Client: My target is a LuxR-family bacterial regulatory protein from Streptomyces: MLRSSEEIKTAIVKLLSQGYDDKVVAKRLGISLRTFQPHLADIMRRIGARNRLHAGYLLRDLDISHEKAVEQQER

The starting design is a nanobody, numbered sequentially along its chain: QVKLEESGGGSVQAGGSLRLSCAASGHTSGVLSMGWFRQVPGKEREGVARILISFGVTWYADSVRDRFTISQDNAKNTVYLQMNSLKLEDTAIYYCTLRQIRSPGSGGTETVWGQGTQVTVSS

Modelled complex:
Amino acid sequence: MLRSSEEIKTAIVKLLSQGYDDKVVAKRLGISLRTFQPHLADIMRRIGARNRLHAGYLLRDLDISHEKAVEQQER
Amino acid sequence: QVKLEESGGGSVQAGGSLRLSCAASGHTSGVLSMGWFRQVPGKEREGVARILISFGVTWYADSVRDRFTISQDNAKNTVYLQMNSLKLEDTAIYYCTLRQIRSPGSGGTETVWGQGTQVTVSS
């Protein structure tokens, strides 16, 4: 079964939002870092991230499990 | 300024369904996500569902998984929360939320909260 580019990107977003680093995400998805990088670049462009650190910031609060009110200080 | 307008709350018997709507209006530097939180008076707010606008990826609290569905209508800047198989413990004030990137150049985000809509589930 072939995974589409969008399916791969969706999985990357889910895993990064849970706090896994890039190498772990790539390994878990069975892809090389070389294959991972273009997907990450597209994710960053679409979410408006300026760099990798900013992408981490934007993605960290997407996982809603046990969401804490104190993490809402940007409000 | 972004404003959120919730609708669709009300009273329903256990096992019933409700559909909440949240429309976003006004100016924004870029919407990252929209979602729903709920709060029982006297308890902390808890996340219910969230959708990443650019990808349509969704997240749910374990307590509502398989019963609630968040979806979006890109043309209307609106998200919905379909709540099925409602339980007494789903009774709460439901708040629509929107997370946006602050003004260009800052890189930070902020969360906009709706006024809340009451959902009451009775036996």

How does it sit?

Consultant: Every structure and binding outcome here is a computational estimate, and none has been measured. The binder's CDR2 lies against target helices, with Phe55, Val57 and Trp59 making much of the contact. Binder Arg50 forms a salt bridge with target Glu67, CDR1's Leu32 rests on target Leu58, and CDR3 adds polar contacts. Each step alters the current lead, and only improvements carry forward.

Client: What does p.Leu32Phe do in CDR1?

Consultant: It is expected to reduce affinity. Leucine rests on target Leu58, whereas phenylalanine finds no stable contact. The binder shifts and loses hydrogen bonds to target Asp61 and Arg46, suggesting the ring fits poorly.

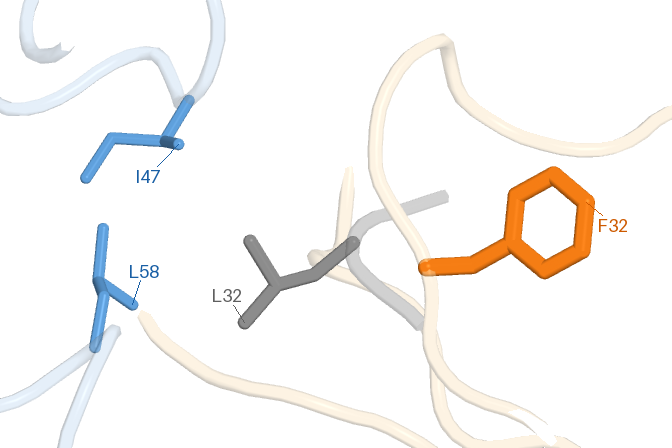
p.Leu32Phe near target Ile47 and Leu58, with the old side chain gray, the new one orange and target residues blue. Only one of the repeated predictions is pictured each time, with dashes for its possible hydrogen bonds; the discussion ignores those that don't recur across predictions.

Client: And p.Thr111Ser in CDR3?

Consultant: Predicted affinity is about the same. Threonine grazes target Glu74 and serine grazes Gln73, so the lost methyl group seems to contribute little here.

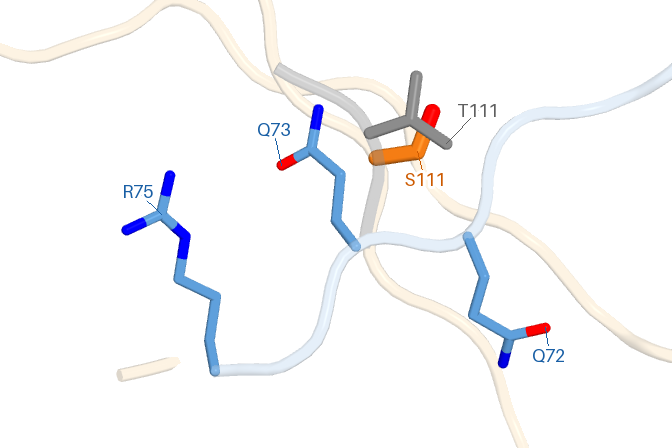
p.Thr111Ser with target Gln72, Gln73 and Arg75.

Client: What about p.Gly105Gln, in the same loop?

Consultant: No real change in affinity is expected. Glycine's backbone hydrogen-bonds to the target's Arg50, while glutamine only brushes that residue. Losing the bond carries no evident cost.

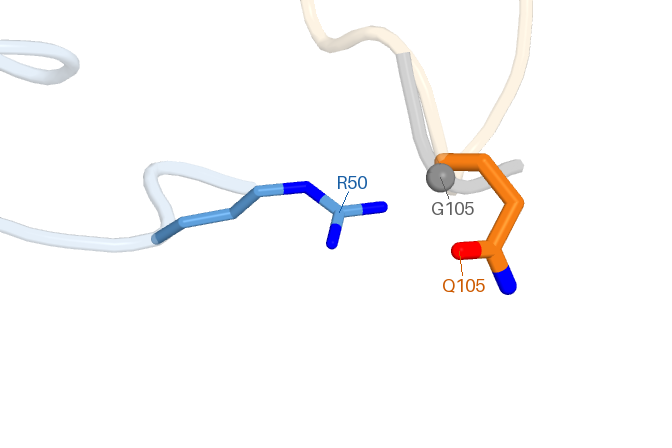
p.Gly105Gln beside target Arg50.

Client: How does p.Gly108Leu fare, further along CDR3?

Consultant: It is expected to enhance affinity, and this design becomes the current lead. Both residues make only glancing contact with target Tyr57, so the contacts don't explain the gain. Leucine might restrain the loop or offer some nonpolar cover.

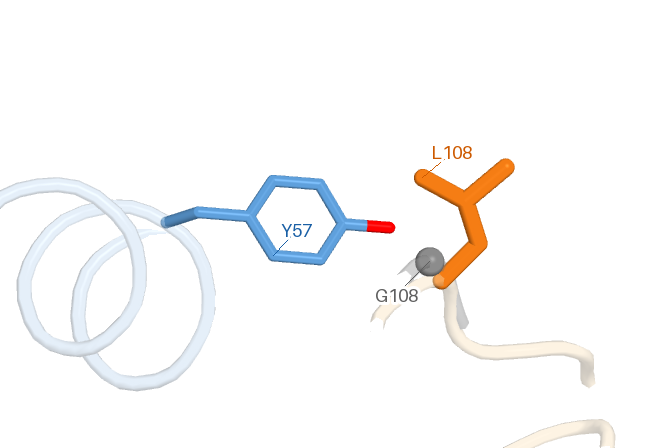
p.Gly108Leu beside target Tyr57.

Client: With Leu108 in place, what does p.Arg99Lys do in CDR3?

Consultant: Expected affinity is essentially unchanged, so arginine stays. Lysine preserves both the packing and the salt bridge with target Asp61, suggesting either positive side chain serves.

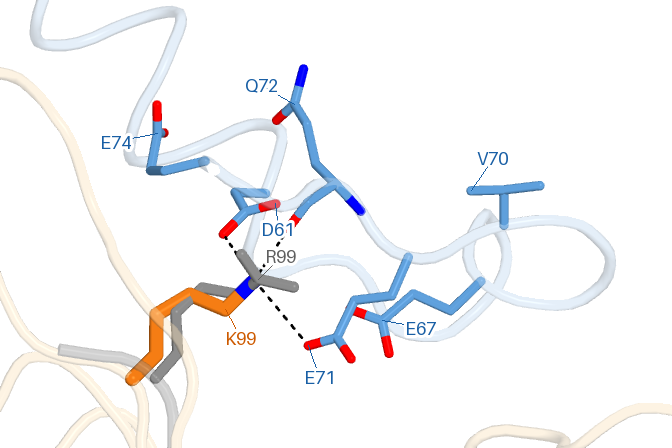
p.Arg99Lys with target Asp61, Glu67 and Glu74.

Client: What happens with p.Val57Ile in CDR2?

Consultant: It is expected to reduce affinity sharply. Isoleucine meets the same target residues, Thr10, Val13 and Lys14, but nearby binder Ser54 and Thr58 lose their backbone hydrogen bonds to target Arg46 and Lys14. The extra carbon may push the loop out of position.

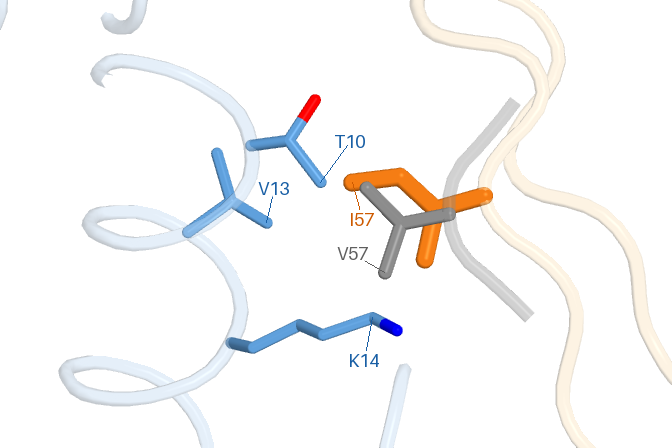
p.Val57Ile against target Thr10, Val13 and Lys14.

Client: And p.Thr111Ser, now on the Leu108 design?

Consultant: Here it is expected to reduce affinity. Threonine has no persistent target contact, and serine just skims Glu71 and Glu74, which leaves the loss unexplained. A substitution that looks neutral in one design need not be in another.

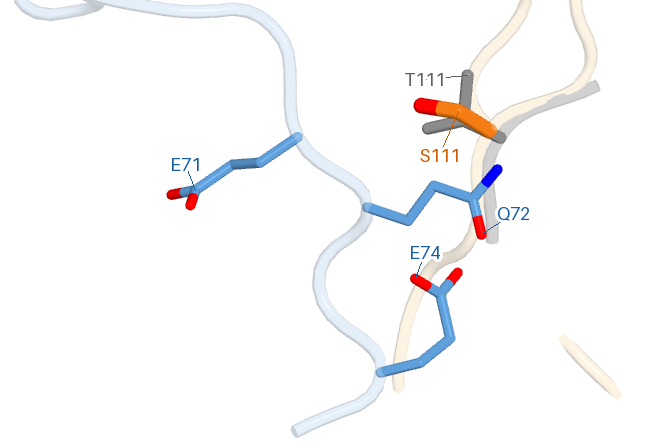
p.Thr111Ser with target Glu71, Gln72 and Glu74.

Client: What does p.Leu32Tyr do?

Consultant: A reduction in affinity is expected. In the current lead, leucine nestles against target Ile47, Leu58 and Leu62, but tyrosine only grazes Leu62. The binder shifts, and its Arg50 loses the hydrogen bond to target Asp61. Like phenylalanine, tyrosine seems the wrong shape for this nonpolar patch.

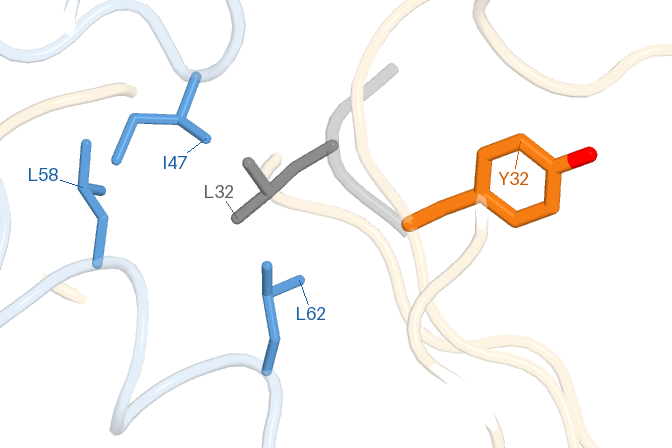
p.Leu32Tyr near target Ile47, Leu58 and Leu62.

Client: How about p.Val57Lys?

Consultant: That is expected to reduce affinity greatly. Valine sits against target Thr10, Val13 and Lys14, while the lysine variant yields no reliable binding arrangement. As with isoleucine, size may be the problem, perhaps compounded by a positive charge near Lys14.

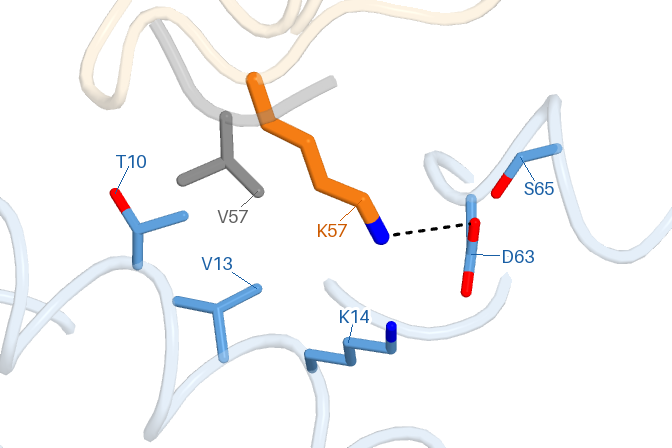
p.Val57Lys with target Thr10, Val13 and Lys14.

Client: What follows from p.Thr109Ala in CDR3?

Consultant: It is expected to reduce affinity. Threonine hydrogen-bonds to target Tyr57 through both backbone and side chain. Alanine keeps the backbone bond and packs there, but lacks the hydroxyl. The binder shifts and its Arg50 loses the salt bridge to target Glu67, so that hydroxyl may help hold the orientation.

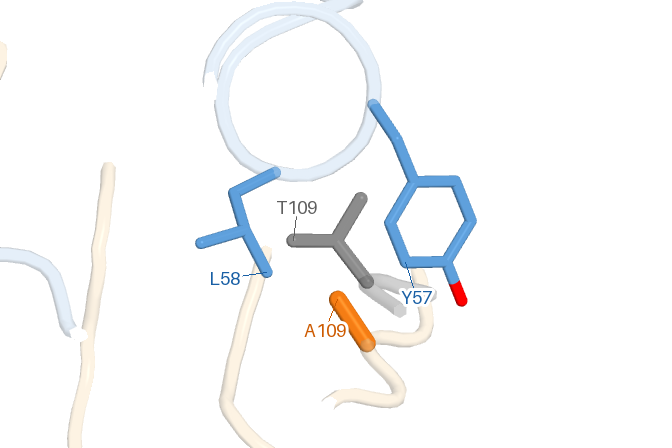
p.Thr109Ala near target Tyr57 and Leu58, with the old binder laid onto the new pose.

Client: And p.Trp59Met in CDR2?

Consultant: The substitution is expected to reduce affinity. Tryptophan spans target Val13, Ser17, Leu62, Asp63 and Ile64, and hydrogen-bonds to Ser17. Methionine makes only faint contacts, probably because a slim chain cannot cover what the broad ring does.

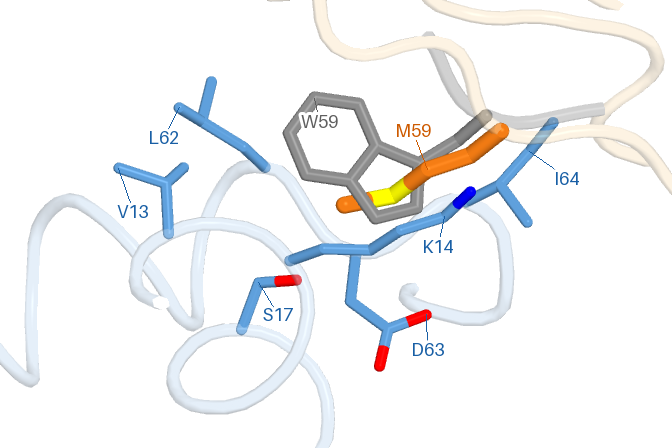
p.Trp59Met among target Val13, Ser17, Leu62, Asp63 and Ile64.

Client: What does p.Leu32Ile do?

Consultant: A large reduction in affinity is expected. Leucine's packing against target Ile47, Leu58 and Leu62 dwindles to light contact with the first two, and binder Thr109 loses both hydrogen bonds to target Tyr57. The two side chains are isomers, so where they branch appears to matter.

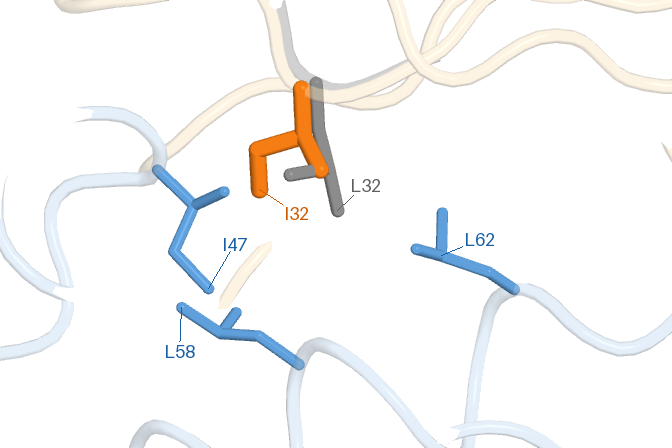
p.Leu32Ile near target Ile47, Leu58 and Leu62.

Client: How does p.Trp59Leu turn out?

Consultant: It is expected to reduce affinity substantially. Of tryptophan's target partners, leucine retains only Leu62, and the Ser17 hydrogen bond disappears. Binder Thr58 also loses its bond to target Lys14, as it does with methionine. Being hydrophobic is apparently not enough here.

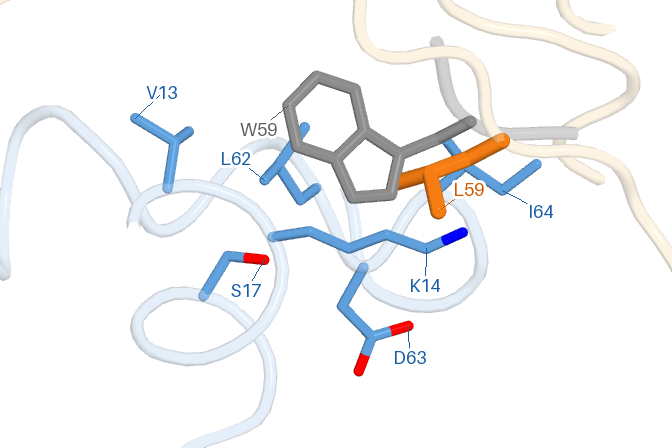
p.Trp59Leu among target Val13, Ser17, Leu62, Asp63 and Ile64.

Client: What about p.Arg50Phe in the binder's CDR2?

Consultant: Affinity is expected to fall steeply. Arginine hydrogen-bonds to the backbone of target Asp61 and Leu62 and pairs with Glu67. Phenylalanine can supply neither interaction, which may be why no dependable complex is predicted.

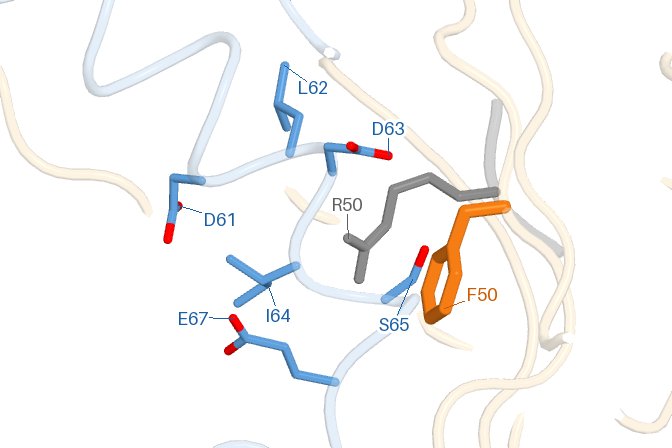
Binder p.Arg50Phe with target Asp61, Leu62, Ile64 and Glu67.

Client: And p.Phe55Leu, also in CDR2?

Consultant: It is expected to enhance affinity greatly, making this design the current lead. Leucine keeps phenylalanine's packing against target Lys9, Ile43 and Arg46 but gives up Ile47. Elsewhere, framework Arg45 and Trp113 gain contact with target Ala69, and binder Arg99 trades its salt bridge to target Asp61 for a hydrogen bond to the Tyr57 backbone. The smaller side chain may let the whole binder settle better.

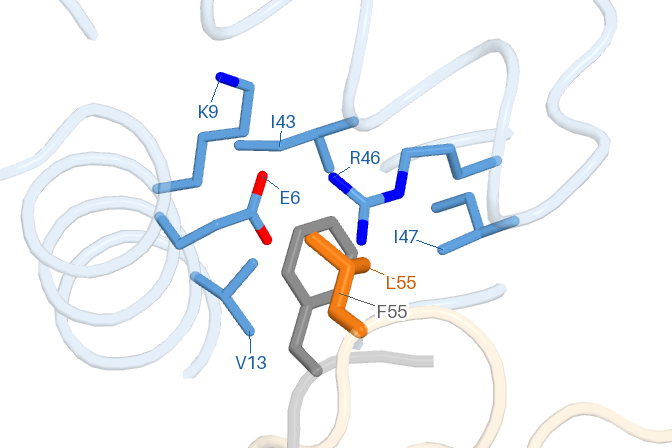
p.Phe55Leu against target Lys9, Ile43, Arg46 and Ile47.

Client: With Leu55 and Leu108 in place, what does the binder's p.Arg50Ala do?

Consultant: It is expected to reduce affinity severely. Alanine keeps contact with target Ile64 but loses the bonds to Asp61, Leu62 and Glu67. Binder Arg99 picks up Asp61 and Glu67 without making up the loss. Together with the phenylalanine result, this points to a need for arginine's reach and polar tip.

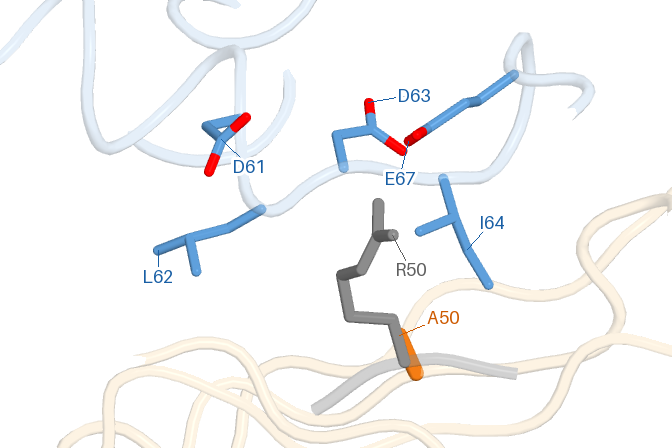
Binder p.Arg50Ala with target Asp61, Leu62, Ile64 and Glu67.

Client: What comes of p.Ser33Trp in CDR1?

Consultant: Predicted affinity holds about level, so serine stays. Tryptophan packs against target Leu62, which serine only brushes, but binder Arg99 loses its hydrogen bonds to the backbone of target Tyr57 and Leu58. The gain and losses may cancel.

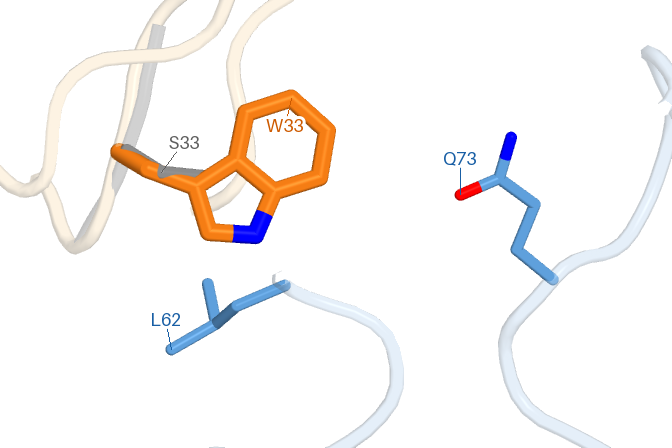
p.Ser33Trp near target Leu62 and Gln73.

Client: And p.Leu55Val?

Consultant: This is expected to reduce affinity by a wide margin. Valine retains target Arg46 but loses Lys9 and Ile43. It is probably too short to span a site that both leucine and phenylalanine can reach across.

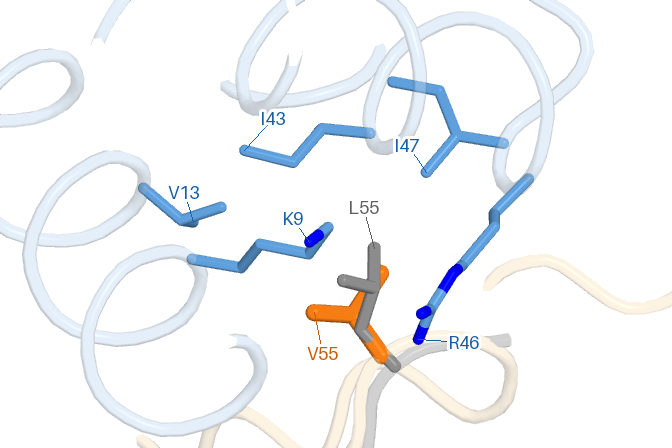
p.Leu55Val with target Lys9, Ile43 and Arg46.

Client: Which design comes out best overall?

Consultant: The one carrying p.Phe55Leu and p.Gly108Leu, which has a confidently modelled interface and is expected to bind far better than the start: QVKLEESGGGSVQAGGSLRLSCAASGHTSGVLSMGWFRQVPGKEREGVARILISLGVTWYADSVRDRFTISQDNAKNTVYLQMNSLKLEDTAIYYCTLRQIRSPGSGLTETVWGQGTQVTVSS

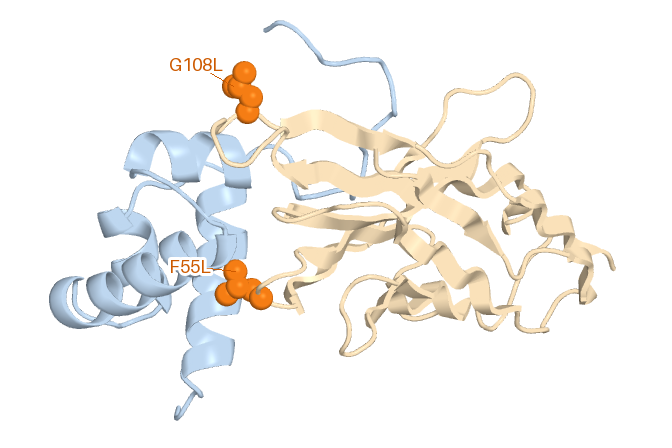
The whole final complex, with the target pale blue, the binder pale orange and the changed side chains at 55 and 108 as orange spheres.

Client: What does this target want from a binder?

Consultant: The predictions favor closely fitted nonpolar side chains, held in place by polar contacts. In the binder's CDR2, they favor leucine at 55 against target Lys9, Ile43 and Arg46, compact valine at 57 against Thr10, Val13 and Lys14, and broad tryptophan at 59 reaching from Val13 to Ile64. Binder position 50 suits arginine, which engages target Glu67 and the backbone of Asp61 and Leu62. CDR1 suits leucine at 32, against target Ile47 and Leu58. In CDR3, Leu108 and the Thr109 hydroxyl are favored beside target Tyr57, while positions 33, 99 and 105 tolerate the one substitution tried at each.

The predictions argue against aromatic rings or isoleucine at 32, larger residues at 57, smaller ones at 59, and removing the polar groups at 50 or 109. At 55, phenylalanine seems too bulky and valine too short. Even conservative swaps deserve caution, including serine at 111.